Side-chain changes in an antibody Fv directed at a bacterial acylphosphatase

The surface covered by the binder lay mainly on the β-strands of an Erysipelotrichaceae bacterium acylphosphatase, extending to a loop and a neighbouring helix. It mixed nonpolar side chains with acidic and basic ones. All structures and effects on binding described here were computed, and none was measured.

Target sequence: MENNIRYLMIAQGRVQRVGFRNYCRLYALKNNITGSVKNLDNDMVQIEAQGTKENLDKFIKAIKLGNMFIRVDDLSFKKIPLKENEKNFITIY

Starting Fv, heavy and light chains: VH: QVQLVQSGAEVKKPGSSVKVSCKASGGSFSYERISWVRQAPGQGLEWMGSILVFFDIKNYAQKFQGRVTITADESTSTAYMELSSLRSEDTAVYYCARDRIGRGYHWGQGTLVTVSS VL: DIQMTQSPSSVSASVGDRVTITCRASQGISSWLNWYQQKPGKAPKLLIYALSNLDSGVPSRFSGSGSGTDFTLTISSLQPEDFATYYCQQKYNDRTFGQGTKVEIK

Predicted starting complex, target first:
């Protein structure tokens, strides 16, 4: 029996205008994560991510790694209530 | 430059609670993470937990889960740490610190809490 | 919690000596490691952030290195004002300090 967790996550660093939202979507697909990603004011990015603990750990590791253009300097997260019947990981504008 | 000013020293009896305040001046308090760290006499630094203020994202070290409550009041730019069910082992200097993005901590002056009967 | 283990617990050294302090994480923490200096009766002071970056005003005799799980603080030529206790801190997942290393005058 698999138990899902949902996180609210706030990423800070060089995370806007560097392809980070698409990076999150790609790694969410790879790790069976549903949820959303949204740019906020003050150069923060908000992520909601839902999946198994194992898959969320892989997703978080990928986010913390970044790439040549994406540099996450801080990632904060807490558990939030699950969403039922969520099937996709979407960008919110 | 942001400064952190903490409330004054306190003497408490076992079983009671203490609430230490940490007032930030300068900068943008709402988007800061404030961490709390304690140091018992002659001992090392011990992280207790933190709050990312505006988002109310709180994380606690496992040792303090259930005894510590960290809060913030944006209108006064003040963070609080409350430790309950005090014991003599809780005698320590309690620091708040600005947990800066991509950087390390900048510390308040510390608050001595003494727990004695 | 990620555990941070420092060694040595203390070191006795003379002015001009090279001092090396190590810190080991219980899991990989990438470059998310800081070093602090603390003198008696004072709040800790940031020395090095994000593995190897000196904080403003920190003398160049301090340096940080390492990767993954194994990290080193080096004082290339110890000065009288460097006698203090040094702490590493990871910030990869929550925060954890090492137990400290006291640098004493010989």
């Amino acid at each position: 029996m698999e138990n899902n967790i949902r996180y609210l996550m706030i990423a800070q660093g060089r995370v806007q205008r560097v392809g980070f939202r698409n990076y999150c979507r790609l790694y969410a697909l790879k790790n069976n994560i549903t949820g959303s990603v949204k740019n906020l004011d003050n150069d923060m990015v908000q992520i909601e991510a839902q999946g198994t603990k194992e898959n969320l750990d892989k997703f978080i590791k990928a986010i913390k790694l970044g790439n040549m253009f994406i540099r996450v300097d801080d990632l904060s997260f807490k558990k939030i209530p699950l969403k039922e019947n969520e099937k996709n990981f979407i960008t919110i504008y | 430059q942001v400064q952190l000013v903490q409330s004054g020293a306190e003497v408490k009896k076992p079983g009671s609670s203490v609430k230490v305040s940490c007032k930030a001046s300068g900068g943008s308090f709402s988007y800061e993470r404030i961490s709390w760290v304690r140091q018992a006499p002659g001992q090392g630094l011990e992280w207790m937990g933190s709050i990312l203020v505006f988002f109310d994202i709180k994380n606690y070290a496992q040792k303090f889960q259930g005894r510590v409550t960290i809060t913030a009041d944006e209108s006064t730019s003040t963070a609080y740490m409350e430790l309950s069910s005090l014991r003599s082992e809780d005698t320590a200097v309690y620091y708040c610190a600005r947990d800066r993005i991509g950087r390390g901590y900048h510390w308040g002056q510390g608050t001595l809490v003494t727990v004695s009967s | 919690d990620i555990q941070m283990t420092q060694s040595p617990s203390s070191v006795s050294a003379s002015v001009g000596d090279r001092v090396t302090i190590t810190c080991r994480a219980s899991q990989g923490i990438s470059s998310w490691l800081n070093w602090y200096q603390q003198k008696p009766g004072k709040a800790p002071k940031l020395l090095i952030y994000a593995l190897s970056n000196l904080d403003s005003g920190v003398p160049s005799r301090f340096s940080g290195s390492g990767s993954g799980t194994d990290f080193t603080l080096t004082i290339s030529s110890l000065q009288p004002e460097d006698f203090a206790t040094y702490y590493c801190q990871q910030k990869y997942n929550d925060r954890t300090f090492g137990q400290g290393t006291k640098v004493e005058i010989k």

Residues are numbered sequentially along each chain, without an antibody numbering scheme. Each mutant was made from the running best, initially the starting Fv, and compared with it.

1. Heavy-chain I57V shortened a CDR-H2 side chain that lay against target S76, F77 and K78. The change was expected to weaken the complex greatly, and it was discarded. No reliable binding arrangement emerged. Since valine lacks only one carbon of isoleucine, the full reach of this side chain may have mattered.

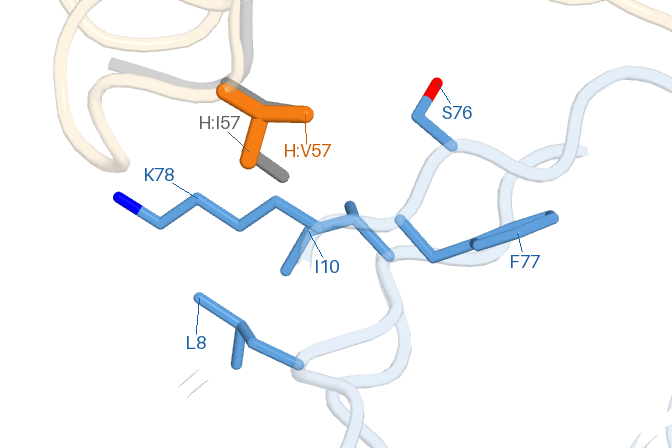
Heavy-chain I57V beside target I10 and S76 to K78, with the old side chain in gray, the new one in orange and target residues in blue. Each close-up shows one of several predicted models, with close polar atoms joined by dashes; the description keeps to bonds found in a majority of the models.

2. Heavy-chain I57E put an acid in place of the same isoleucine, against target S76 to K78. Of the two designs, the running best was by far the better predicted binder. The mutant could not be placed with confidence. Despite the nearby target K78, the site appeared to need nonpolar packing more than an opposite charge.

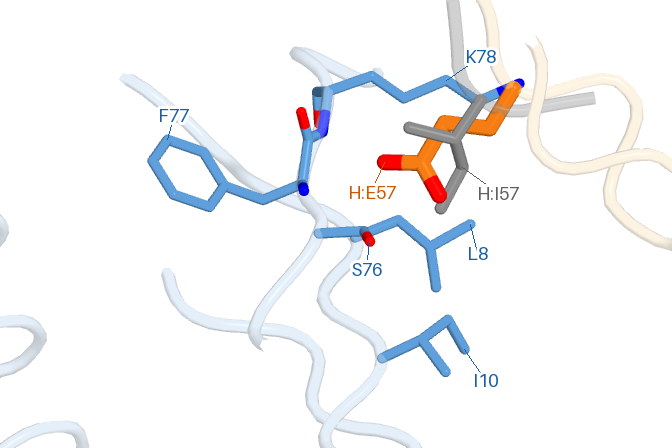
Heavy-chain I57E laid onto the earlier pose, near target I10 and S76 to K78.

3. Heavy-chain K58I replaced a CDR-H2 lysine that had no consistent contact with the target. The mutant was predicted to bind more readily and became the running best. Isoleucine made no lasting contact either, so the contacts did not explain the gain.

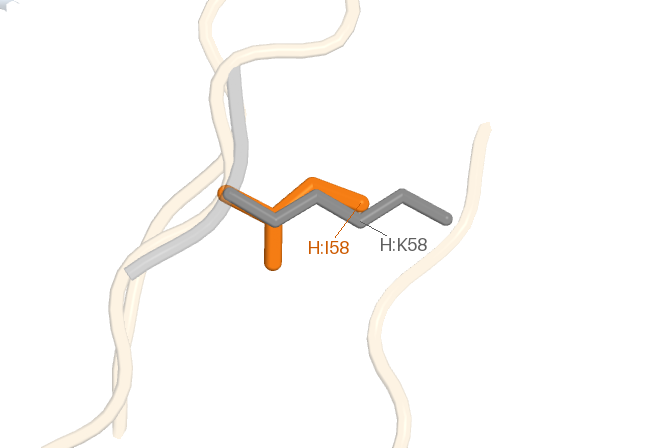
Heavy-chain K58I, with no target residue close enough to be drawn.

4. Heavy-chain G102Q added a side chain in CDR-H3, where glycine had grazed target D73. Introducing it sharply decreased the predicted affinity, and glycine was retained. Glutamine only brushed target G13, R71 and D73, while heavy-chain I101 exchanged its contact with target D74 for one with G13. The added bulk probably displaced the loop.

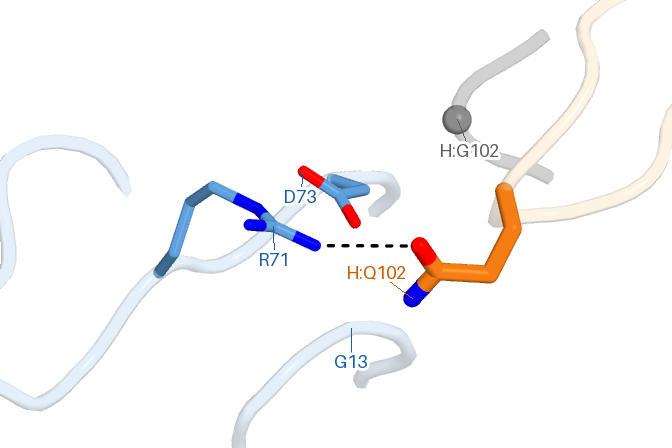
Heavy-chain G102Q with target G13, R71 and D73.

5. Heavy-chain L52Y and N59H were combined in CDR-H2, where leucine rested on target I10 and asparagine lightly touched target F77. Computed binding was much weaker than for the running best, and both changes were dropped. No dependable placement was found. Tyrosine may have crowded target I10, but its effect could not be separated from that of histidine.

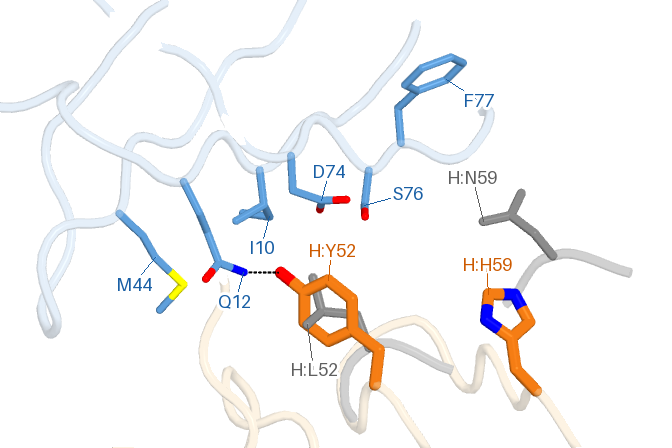
Heavy-chain L52Y and N59H near target I10, Q12, S76 and F77.

6. Light-chain S30L enlarged a CDR-L1 residue that had made no sustained contact with the target. The change was expected to strengthen the complex and was carried forward. Leucine packed against target K64 and L65 in the helix. It probably extended the interface by covering the neighbouring leucine and the hydrocarbon stem of the lysine.

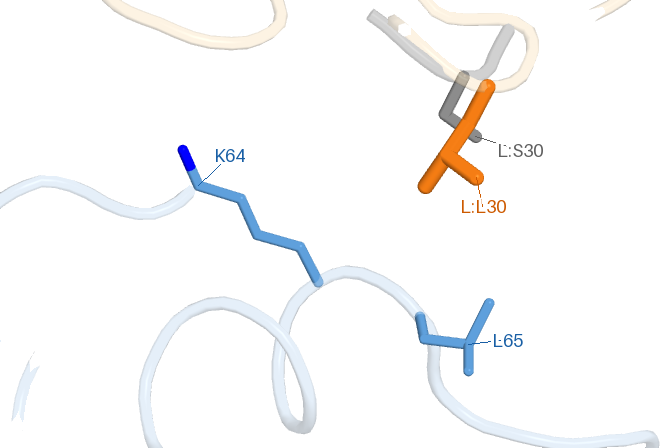
Light-chain S30L with target K64 and L65.

7. Heavy-chain I101H replaced the CDR-H3 isoleucine lying against target Q12 and D74. Neither design was clearly the better predicted binder, so the running best stood. Histidine merely skimmed target D73, while light-chain W32 gained a hydrogen bond to the backbone of target K64. Like charges also drew close, heavy-chain D99 to target D74 and heavy-chain R103 to target R71. The gains and losses may have cancelled.

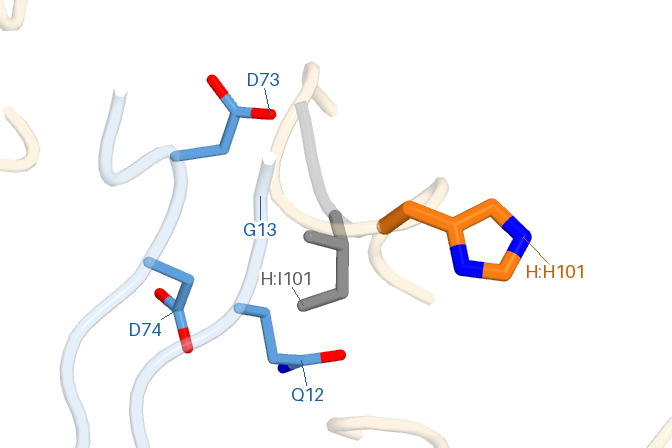
Heavy-chain I101H with target Q12, G13, D73 and D74.

8. Heavy-chain I101T and G102V altered both the isoleucine on target Q12 and D74 and the glycine at the edge of target D73. The mutant was predicted to bind less readily and was set aside. Valine packed on target D73, but threonine held no stable contact. Lost packing, lost glycine flexibility or both could have been responsible.

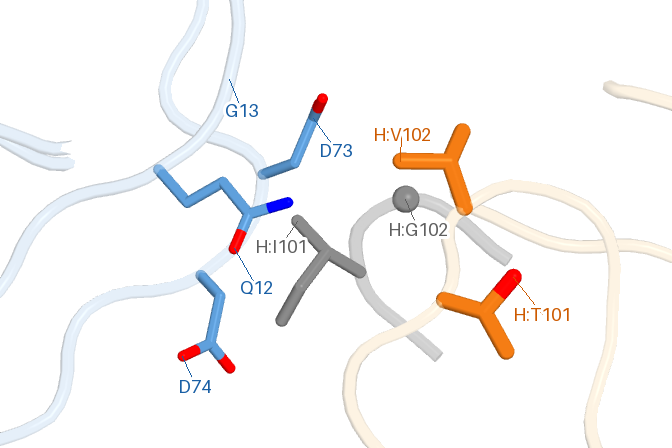
Heavy-chain I101T and G102V with target Q12, G13, D73 and D74.

9. Heavy-chain I101V trimmed the same isoleucine on target Q12 and D74. Introducing it increased the predicted affinity, making this the running best. Valine preserved those contacts and also packed on target D73. A shorter side chain that remained nonpolar, unlike threonine, presumably let the loop settle more closely on the strands.

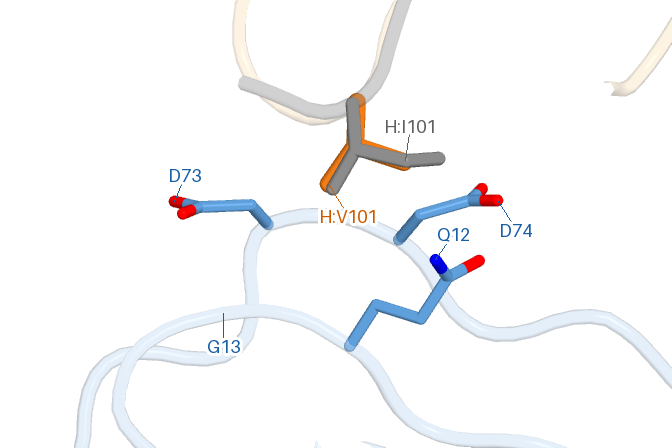
Heavy-chain I101V with target Q12, G13, D73 and D74.

10. Heavy-chain R33L and L52E were made together. The CDR-H1 arginine had formed a salt bridge with target D74 and a hydrogen bond to S76, and the leucine had covered target I10. Modelled binding fell far below that of the running best, and neither change was kept. The mutant had no credible docked position. Removing the salt bridge or placing an acid against a nonpolar residue could each have been costly.

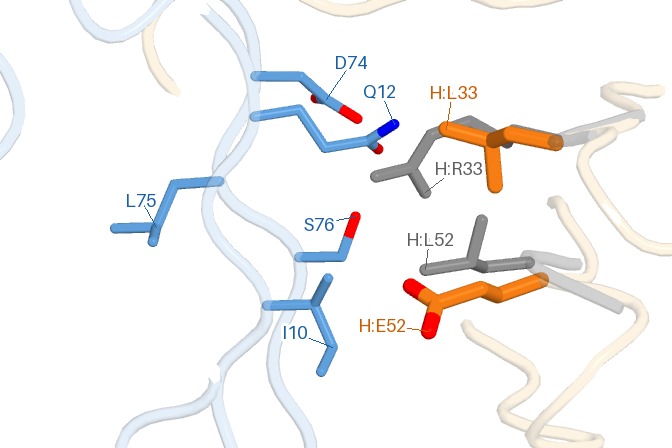
Heavy-chain R33L and L52E laid onto the earlier pose, near target I10, D74 and S76.

11. Light-chain N93Q lengthened a CDR-L3 amide in marginal contact with target K64. The change was expected to leave the complex essentially as strong as before and was not adopted. Glutamine touched the same lysine just as lightly, suggesting that the extra length reached nothing useful.

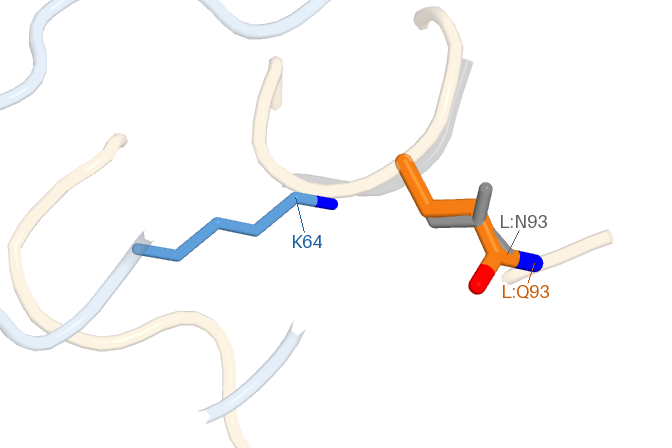
Light-chain N93Q with target K64.

12. Heavy-chain R33K and V101P replaced the arginine bonded to target D74 and S76 and the valine packed on target Q12, D73 and D74. The mutant was the better predicted binder and became the running best. Lysine preserved the salt bridge and hydrogen bond, and proline packed on target Q12 and D73. Heavy-chain G102 gained a backbone-to-backbone hydrogen bond with target D73, although heavy-chain D99 approached the like-charged target D74. Proline may have held the loop in a shape suited to the new bond, but neither change was tested alone.

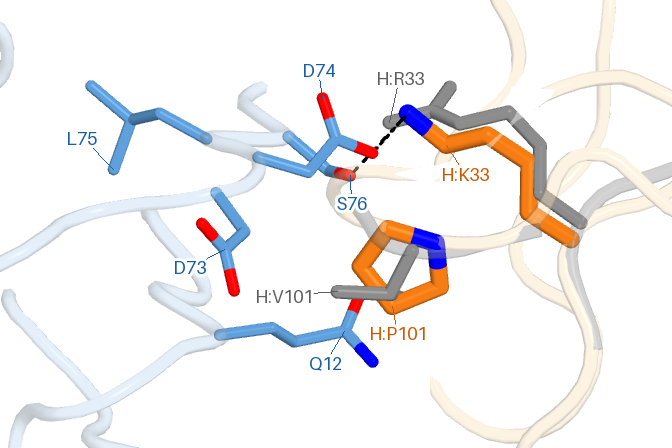
Heavy-chain R33K and V101P with target Q12, D73, D74 and S76.

13. Heavy-chain L52T put a small polar residue in place of the leucine on target I10. The mutant was predicted to bind less readily, so leucine stayed. Threonine gave up that packing and hydrogen-bonded to target S76, while heavy-chain P101 gained contact with target D74. These additions apparently did not repay the lost nonpolar contact.

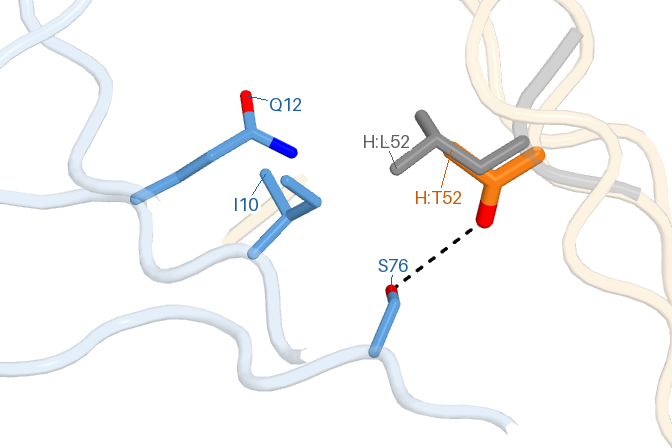
Heavy-chain L52T with target I10, Q12 and S76.

14. Heavy-chain G102L replaced the glycine whose backbone was now bonded to that of target D73. Introducing it decreased the predicted affinity, and it was rejected. Leucine packed on target D73, but the backbone bond disappeared, and relief of the close approach between heavy-chain D99 and target D74 did not compensate. As with glutamine and valine, a side chain here may have hindered the loop's fit.

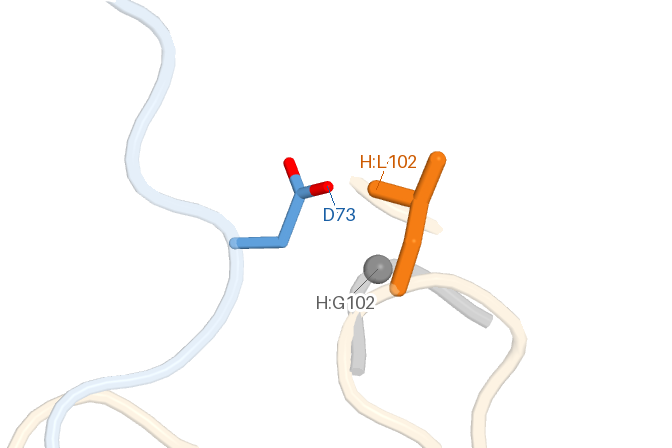
Heavy-chain G102L with target D73.

15. Heavy-chain K33Y and P101V replaced the lysine bonded to target D74 and S76 and the proline on target Q12 and D73. Computed binding was greatly weakened, leaving the running best in place. Tyrosine packed on and hydrogen-bonded to target D74 and S76, and valine contacted target Q12, D73 and D74. The salt bridge and the heavy-chain G102 backbone bond were lost, as was the like-charge approach of heavy-chain D99. Because valine had served well earlier, the missing positive charge was a plausible cause, though it was not isolated.

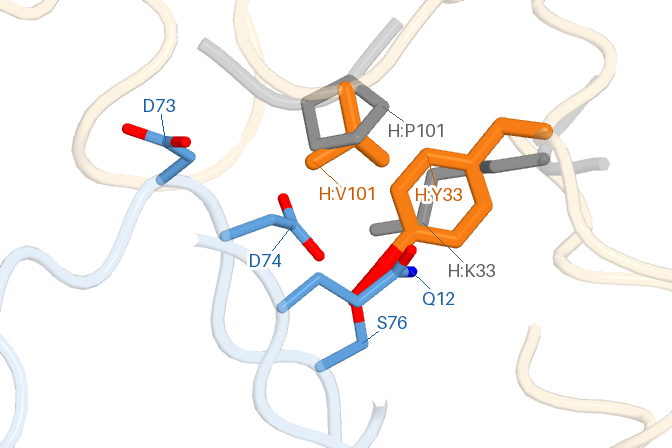
Heavy-chain K33Y and P101V with target Q12, D73, D74 and S76.

The best design overall was mutant 12, which differed from the start by heavy-chain R33K, K58I and I101P and light-chain S30L. Its interface was modelled with confidence, and it was predicted to bind far better than the starting Fv.

Final Fv: VH: QVQLVQSGAEVKKPGSSVKVSCKASGGSFSYEKISWVRQAPGQGLEWMGSILVFFDIINYAQKFQGRVTITADESTSTAYMELSSLRSEDTAVYYCARDRPGRGYHWGQGTLVTVSS VL: DIQMTQSPSSVSASVGDRVTITCRASQGILSWLNWYQQKPGKAPKLLIYALSNLDSGVPSRFSGSGSGTDFTLTISSLQPEDFATYYCQQKYNDRTFGQGTKVEIK

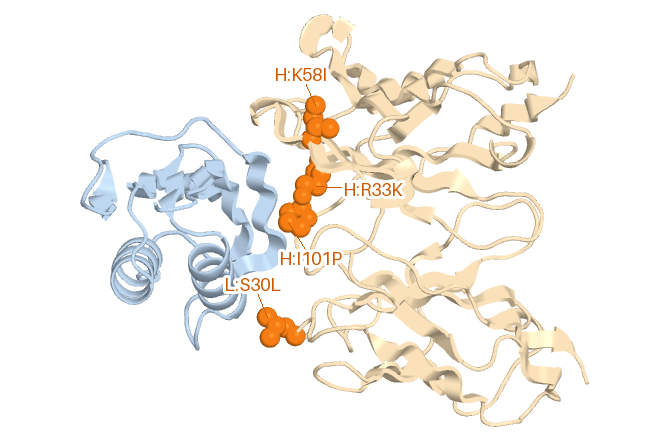
The final complex, with the target in pale blue, the binder in pale orange and the side chains that differ from the start as orange spheres.

The predictions favored nonpolar cover over the target's strands, with heavy-chain L52 on target I10 and heavy-chain I57 along target S76 to K78. Heavy-chain Y31 and F55, never varied, covered the region around target L40, N42 and M44. At target D74 they favored a positive partner, lysine or arginine at heavy-chain 33, accompanied throughout by light-chain R95. Near target Q12 and D73, the preference was for compact valine or proline at heavy-chain 101, the latter tested only with K33, followed by glycine. On the helix, it was for leucine at light-chain 30 against target K64 and L65, beside the unchanged light-chain W32 and Y92. The predictions argued against shortening or charging heavy-chain 57, making heavy-chain 52 polar or adding a side chain at heavy-chain 102, and, less conclusively, against removing the positive charge at heavy-chain 33.